The target is the protein-export chaperone SecB from Flavobacteriaceae.

Target sequence: MANQASFQLNDYIFNEIMLRFDKELPKELTVDIMPSGIFHIKNNSFDLTIEFIAFKDNDTKNPFIKIKCNGNFLFQNIKSQDEIPEYFYSNSIAILFPYLRAFISVLTLQSNIPPLVLPTYNLSNLEKPLKENTTINE

Starting minibinder sequence: SLKFKVLWDREDQLVGVFEALFDVFIASGGTPEEFKDYIETGPLRDYYEKLTDDQKDALDEYLEEFLNQ

Backbone model:
């Protein structure tokens, strides 16, 4: 919680936004949240990407909503991936997630459909997928 | 990845939008006062005015819980 000495969110962007449906969104959706990362050694920075899709009937190839959010995090004194604090993976997701959650809600509201509000789910389950999908960029 | 089902209905969702937006205002270094000004005068003000009195009270309670931390 008070881990400010190791890293901070520098900036974020939504670089992929899609909302597509025929008549109306179904009342029940399945959402999938997929984190990934790129550690940049030269810049001492980490690009966290959170991909969000919403779909029905296991049809992940034709989602109703697809959003990618990228957050750029700066470390103060890290020279390799092994030095990334273990708590960074869960904490970076927790820092970026409110922006994604609010964006989805505003997008759906402004589209004049029922606004989608993601629940306050325990995001710690995303730590392992993030670590497994993190690469290094020289 | 993390999969879960979402069931939504129109009656509850509008106040949840403002609660989610409040969370990002605070995360960005904003204050509850700046948030209130934003929703009352900003691009979402027409949606804020559609909230019922009970929904506005629920939002005020959400903001108040932040102030008691």
């Amino acid at each position: 919680m008070a881990n400010q000495a190791s890293f901070q969110l520098n900036d974020y962007i939504f670089n992929e936004i899609m909302l597509r449906f025929d008549k109306e969104l179904p009342k029940e959706l399945t959402v999938d949240i997929m984190p990934s990362g790129i550690f940049h050694i030269k810049n001492n920075s980490f690009d966290l990407t959170i991909e969000f899709i919403a779909f029905k009937d296991n049809d992940t190839k034709n989602p109703f909503i697809k959003i990618k959010c990228n957050g750029n995090f700066l470390f103060q004194n890290i020279k390799s991936q092994d030095e990334i604090p273990e708590y960074f993976y869960s904490n970076s997701i927790a820092i970026l997630f409110p922006y994604l959650r609010a964006f989805i809600s505003v997008l759906t509201l402004q589209s004049n459909i029922p606004p989608l509000v993601l629940p306050t789910y325990n995001l710690s389950n995303l730590e392992k997928p993030l670590k497994e999908n993190t690469t290094i960029n020289e | 990845s993390l999969k879960f089902k979402v069931l939504w209905d129109r009656e509850d969702q509008l106040v949840g939008v403002f609660e989610a937006l409040f969370d990002v205002f605070i995360a960005s270094g904003g204050t509850p006062e700046e948030f209130k000004d934003y929703i009352e005068t900003g691009p979402l003000r027409d949606y804020y005015e559609k909230l019922t009195d009970d929904q506005k009270d629920a939002l005020d309670e959400y903001l108040e819980e932040f102030l008691n931390q």

All structures and outcomes here are computed, not measured by experiment.

Following Ala20Leu and Leu21Tyr in the binder's first helix, how does predicted binding compare with that of the starting design? That design has no reliable placement on the target, so the original contacts are unknown.

Result: The mutant is predicted to bind worse. Its placement is also uncertain, so no contact explains the loss. The start remains the working design.

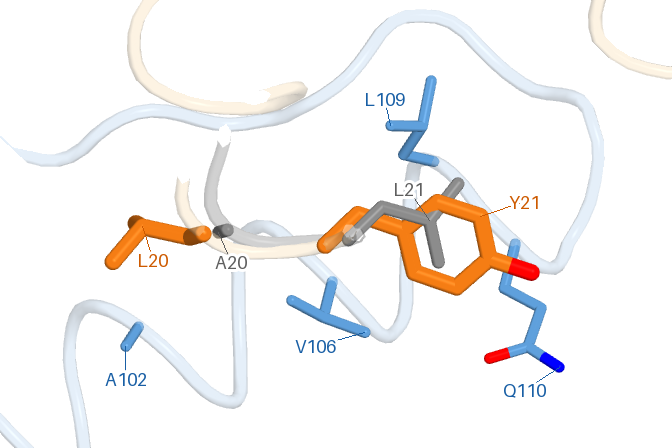
Ala20Leu and Leu21Tyr near target Ala102, Val106, Leu109 and Gln110, with the old binder overlaid on the new pose, old side chains gray, new ones orange and target residues blue. Dashes in these pictures mark polar contacts in a single prediction; some don't hold up in repeat predictions, and the text doesn't count them.

True or false: Leu2Met with Phe4Val strengthens predicted binding. Both sit in the binder's strand, with no dependable contacts.

Result: False; modelled binding gets weaker. The pose stays unresolved, leaving the cause unclear.

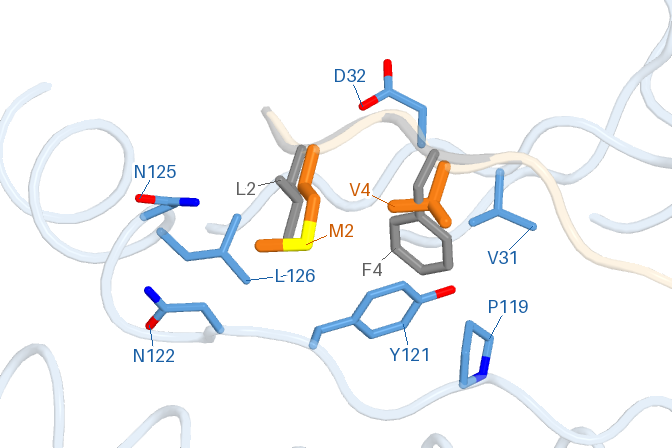
Leu2Met and Phe4Val near target Val31, Asp32, Pro119 and Asn122.

Can Lys3Arg, at another strand position with unknown contacts, out-bind the working design in the model?

Result: Yes, it is predicted to, and the mutation is kept. A credible pose emerges, with Arg3 lying against target Thr30, Asp32 and Phe55 and forming a salt bridge to Asp32. That charge pairing may help settle the strand in this design.

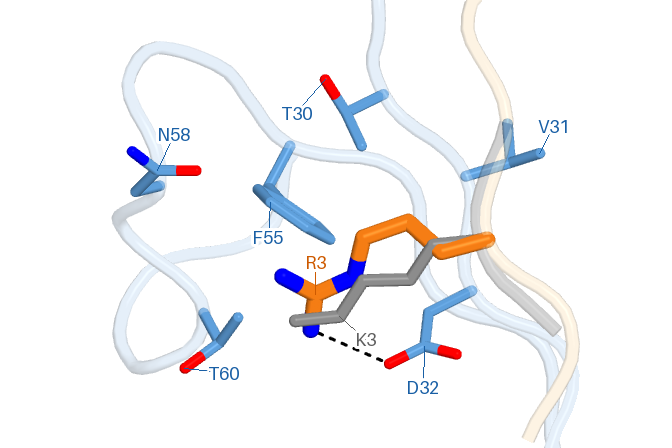
Lys3Arg with target Thr30, Asp32 and Phe55.

Does Leu7Pro with Leu44Tyr gain or lose predicted affinity? Strand residue Leu7 rests on target Glu28, and loop residue Leu44 on target Gln110.

Result: It gains predicted affinity, and both mutations carry forward. Pro7 only grazes target Lys27, Glu28 and Leu116, while Tyr44 meets target Val106, a plausible hydrophobic partner for its ring. Binder Ser28 gains a hydrogen bond to target Tyr99, though binder Ser1 and Tyr47 lose theirs. Neither mutation can be credited alone.

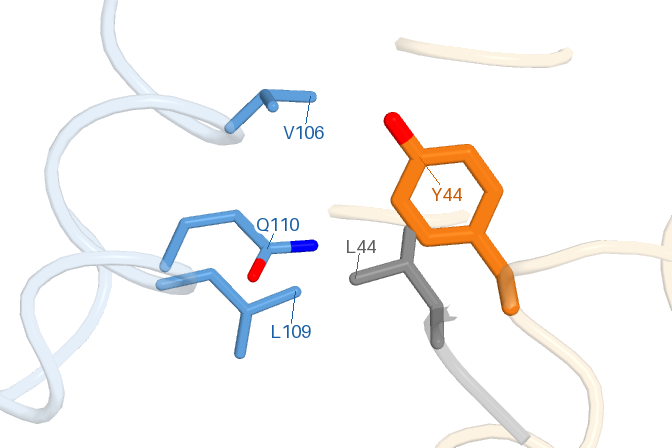
Leu44Tyr with target Val106, Leu109 and Gln110.

How does predicted binding compare after Arg10Phe? This first-helix arginine has no persistent target contact.

Result: The mutant is predicted to bind worse. Phe10 reaches target Pro114 and Pro115, and binder Tyr44 adds target Leu109, so the contacts do not explain the loss. This position may prefer a flexible, polar side chain.

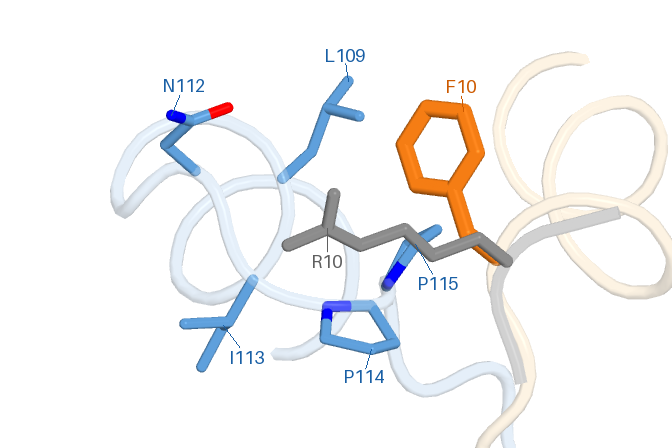
Arg10Phe with target Asn112, Pro114 and Pro115.

True or false: Ala27Asn improves modelled binding. Ala27, in the first helix, sits against target Tyr99.

Result: False; predicted binding weakens. Asn27 only brushes target Pro98 and Tyr99, and binder Ser28 loses its hydrogen bond to Tyr99. A larger, polar group probably fits the ring less well than a methyl.

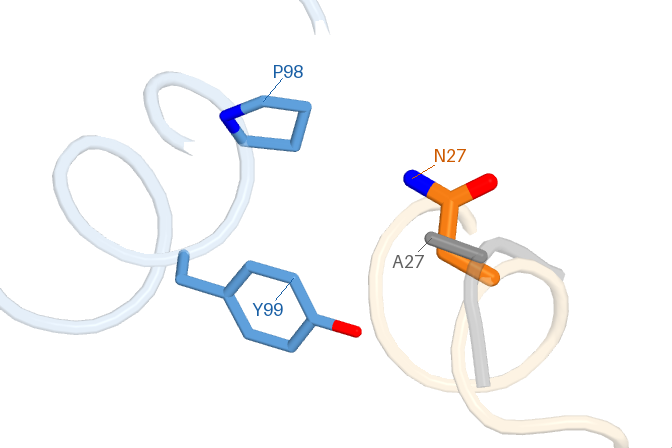
Ala27Asn with target Pro98 and Tyr99.

Can Arg10Tyr with Val24Ile out-bind the working design in the model? Arg10 has no lasting partner, while Val24, on the same helix, contacts target Pro98, Tyr99 and Ala102.

Result: No, it is predicted to fall short. Tyr10 lies on target Pro114 and Pro115 and Ile24 keeps valine's partners, but binder Ser28 again loses its hydrogen bond. Either the aromatic ring or the extra bulk at 24 could be responsible.

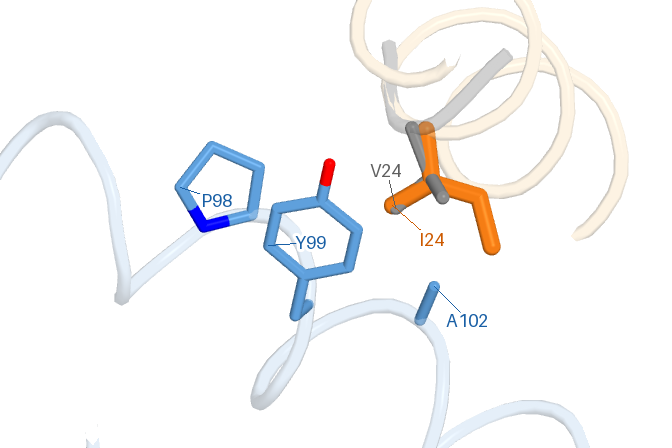
Val24Ile with target Pro98, Tyr99 and Ala102.

Does Ser1Asn gain or lose computed affinity? The binder's first residue leans on target Met34.

Result: Neither; predicted affinity is about the same, and the working design stands. Asn1 also touches Met34, suggesting that either small polar residue serves.

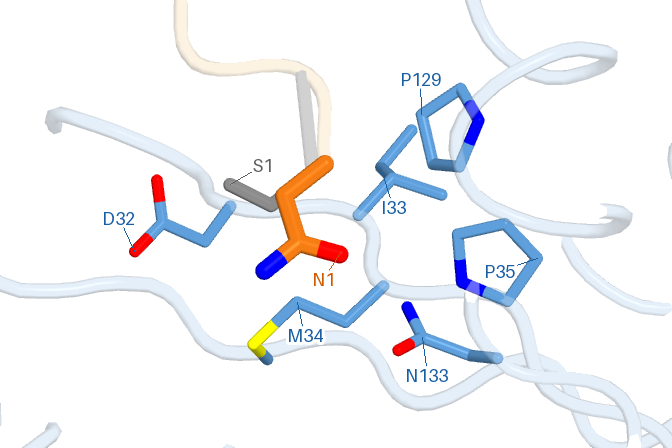
Ser1Asn with target Asp32, Ile33 and Met34.

Following Ser1Tyr and Gly16Trp, how does modelled binding compare? Ser1 contacts target Met34, and Gly16, in the first helix, skims target Arg101 and Val117.

Result: The mutant is predicted to bind far worse and can no longer be placed reliably. Tryptophan may not fit where glycine faced the target, although Tyr1 could also contribute.

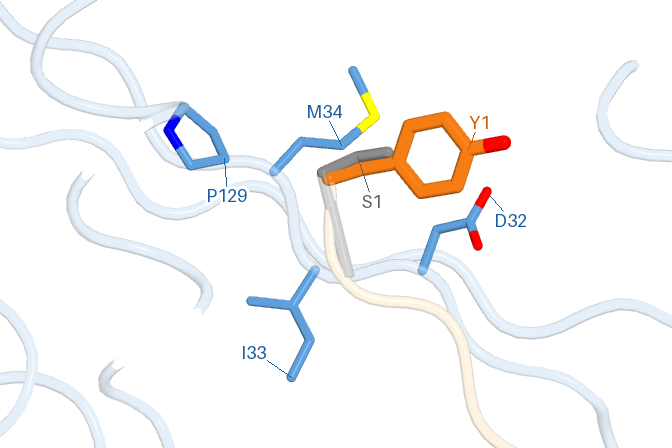
Ser1Tyr with target Asp32, Met34 and Pro129.

True or false: Gln13Asn with Val24Ala strengthens predicted binding. In the first helix, Gln13 contacts target Pro115 and Val117, and Val24 contacts target Pro98, Tyr99 and Ala102.

Result: True; modelled binding improves greatly, and both mutations are kept. Asn13 just reaches Val117, and Ala24 touches valine's former partners only lightly. Binder Ala27 gains a backbone hydrogen bond to Tyr99, while binder Ser28 loses its bond there and Ala20 leaves Ala102. Shorter side chains may let the helix seat better, though their effects are not separated.

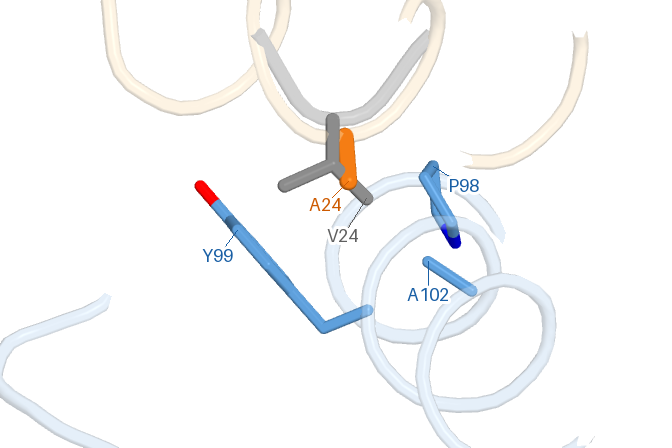
Val24Ala with target Pro98, Tyr99 and Ala102.

Can Glu19Phe with Tyr44Gln out-bind the working design in the model? First-helix Glu19 grazes target Arg101, and Tyr44 rests on target Val106.

Result: No, it is predicted to fall far short. Phe19 makes little contact with Arg101, and Gln44 trades Val106 for a hydrogen bond to target Gln110. Losing hydrophobic cover, a negative charge near the arginine, or both may be costly.

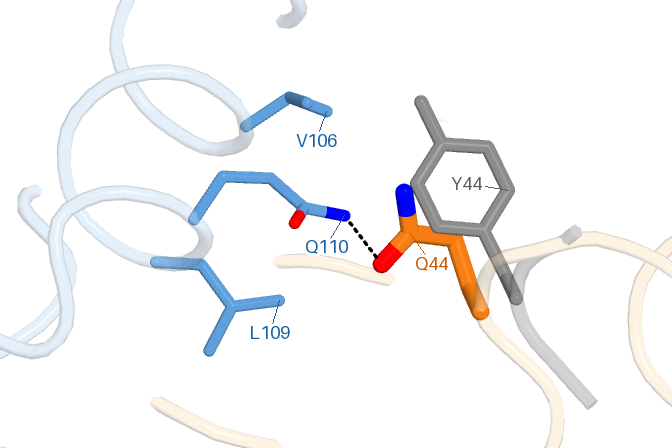
Tyr44Gln with target Val106, Leu109 and Gln110.

Does Trp8Leu gain or lose predicted affinity? In the loop after the strand, Trp8 touches target Phe21, Leu25, Pro26, Leu29, Ile113, Pro114 and Leu116, and hydrogen-bonds to the backbones of target Lys27 and Pro114.

Result: It gains a great deal of predicted affinity and becomes the working design. Leu8 keeps the Lys27 bond and contacts Leu29, Pro114 and Leu116. Along the strand, binder Leu2 now reaches target Asn122, Phe4 reaches target Leu118, and Lys5 forms a salt bridge with target Glu28. The smaller hydrophobic residue probably lets the whole strand lie better.

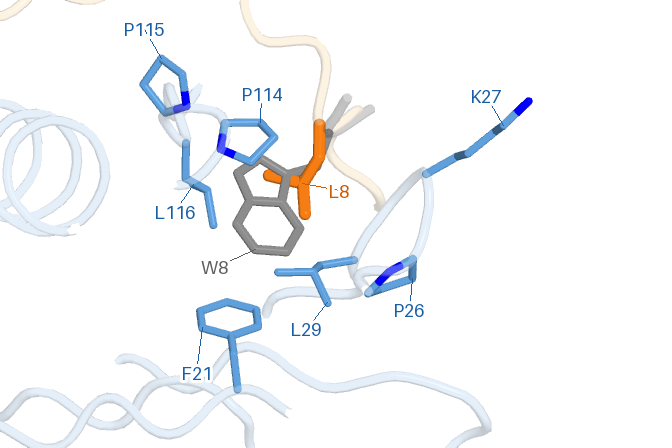
Trp8Leu with target Phe21, Lys27, Leu29, Pro114 and Leu116.

How does predicted binding compare after Phe4Met? Phe4 pairs its backbone with target Val31 and nestles against target Val31, Ile33, Leu118 and Pro119.

Result: The mutant is predicted to bind comparably and is not adopted. Met4 loses Ile33 and Leu118 but keeps Pro119 and the Val31 contacts, which may be enough.

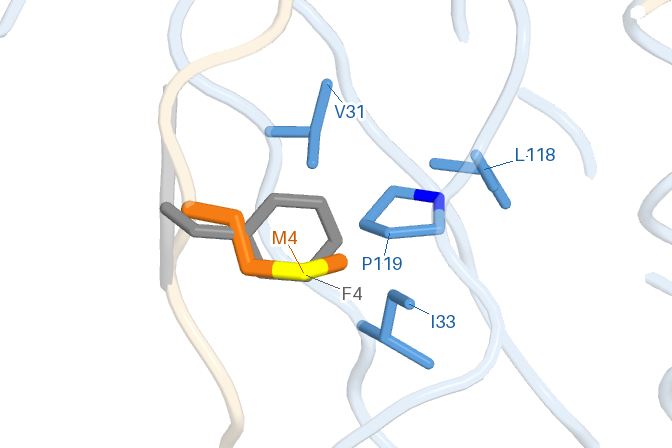
Phe4Met with target Val31, Ile33, Leu118 and Pro119.

True or false: Glu40Arg strengthens modelled binding. Glu40, in the second helix, makes no sustained target contact.

Result: False; predicted binding is essentially unchanged, and Glu40 stays. Arg40 finds no partner either, which likely explains why reversing the charge matters little.

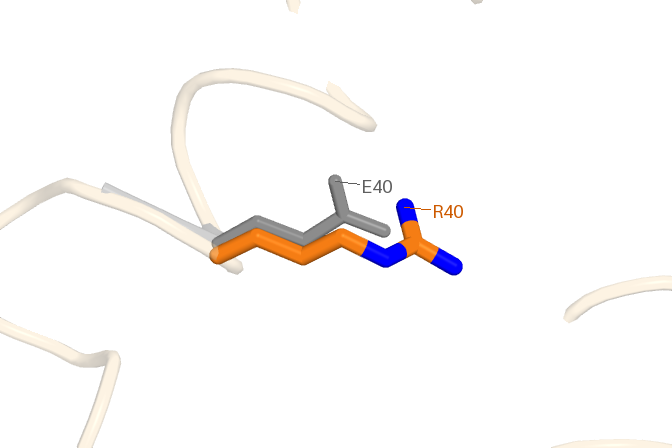
Glu40Arg, with no target residue close enough to draw.

Can Asn13Gln with Ala24Val out-bind the working design in the model? Asn13 now touches target Pro115 and hydrogen-bonds to its backbone, while Ala24 skims target Pro98, Tyr99 and Ala102.

Result: No, it is predicted to fall far short. Gln13 adds target Val117 and Val24 presses more closely on its neighbours, but the Pro115 hydrogen bond disappears, as does a backbone bond from binder Ser28 to Tyr99. Again the shorter pair seems to seat the helix better.

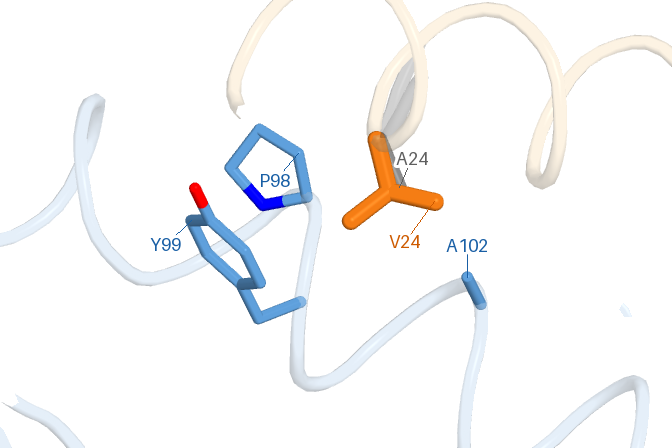
Ala24Val with target Pro98, Tyr99 and Ala102.

Does Phe4Met with Arg45Ser gain or lose computed affinity? Phe4 lies among target Val31, Ile33, Leu118 and Pro119, while third-helix Arg45 has no regular partner.

Result: Neither; predicted affinity is conserved, and the mutations are set aside. Met4 behaves as before and Ser45 makes no lasting contact, so position 45 appears to matter little.

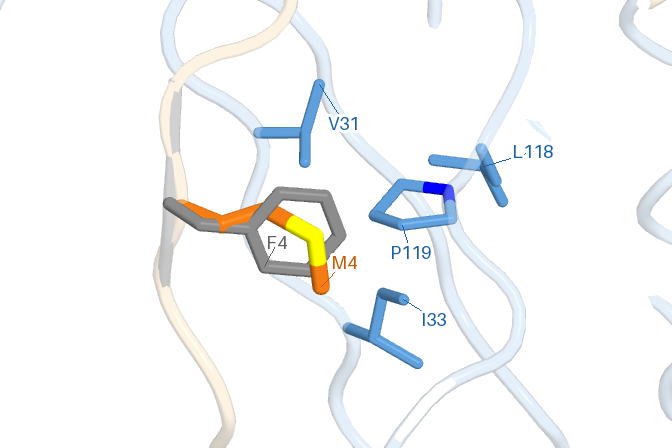
Phe4Met with target Val31, Ile33, Leu118 and Pro119.

Following Phe4Val alone, which shrinks the side chain in that same hydrophobic patch, how does modelled binding compare?

Result: The mutant is predicted to bind comparably, and Phe4 stays. Val4 keeps the backbone pairing with target Val31 and touches target Pro119 and Tyr121. Binder Leu2, Val6 and Leu8 gain contacts while Lys5 loses some, so small adjustments along the strand may offset the missing ring.

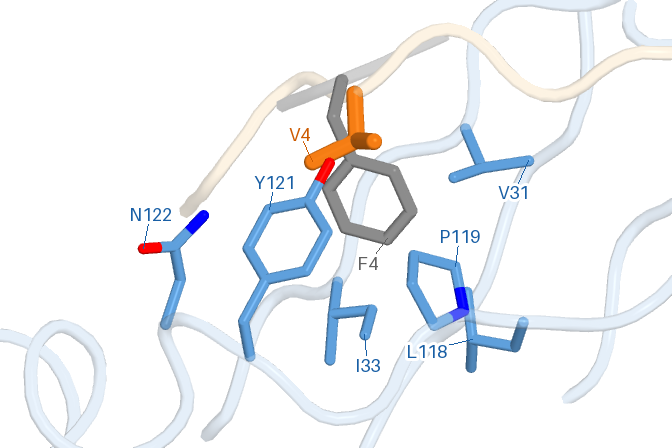
Phe4Val with target Val31, Pro119 and Tyr121.

True or false: Arg3Lys strengthens predicted binding. Arg3 contacts target Thr30, Asp32 and Phe55, with a salt bridge to Asp32.

Result: False; modelled binding is essentially unchanged, and Arg3 stays. Lys3 keeps those neighbours without the salt bridge. Arginine's early advantage apparently fades once the rest of the interface has improved.

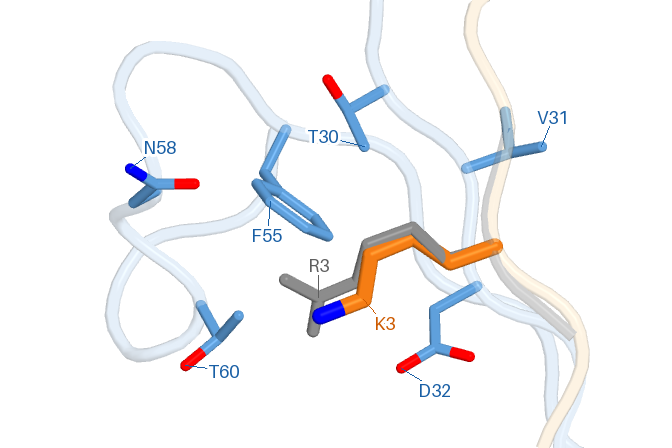
Arg3Lys with target Thr30, Asp32 and Phe55.

The best design overall carries Lys3Arg, Leu7Pro, Trp8Leu, Gln13Asn, Val24Ala and Leu44Tyr. It has a well-defined modelled interface and is predicted to bind far better than the start.

Final sequence: SLRFKVPLDREDNLVGVFEALFDAFIASGGTPEEFKDYIETGPYRDYYEKLTDDQKDALDEYLEEFLNQ

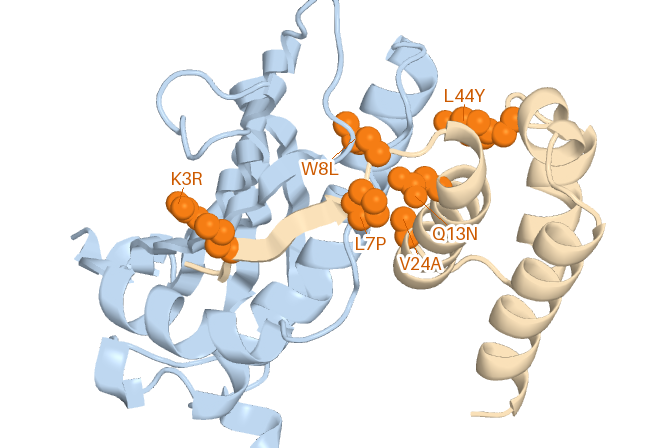
The final complex, with the target pale blue, the binder pale orange and side chains that differ from the start as orange spheres.

What, then, does this target want? The predictions favor a strand and adjoining loop whose positions 2, 4, 6 and 8 pair backbones with target Ile33, Val31, Leu29 and Lys27. Those side chains are hydrophobic: position 4 accepts phenylalanine, methionine or valine, while position 8 prefers leucine to tryptophan. Between them, basic residues at 3 and 5 face target Asp32 and Glu28.

In the first helix, the predictions favor Arg10, which ends up hydrogen-bonded to target Asn112, and the short pair Asn13 and Ala24. Small residues at 27 and 28 allow backbone bonds to target Tyr99. Binder Val17 and Leu21 add hydrophobic contact, Asp23 pairs with target Arg101, and Tyr44 and Tyr47 cover the patch formed by target Val106 and Leu109.

They argue against aromatics at 10 and asparagine at 27 and, less certainly because the mutations came in pairs, against bulk at 16 or 24 and glutamine at 44. Larger side chains with more contacts are often predicted to bind worse here than smaller ones that leave room for backbone hydrogen bonds.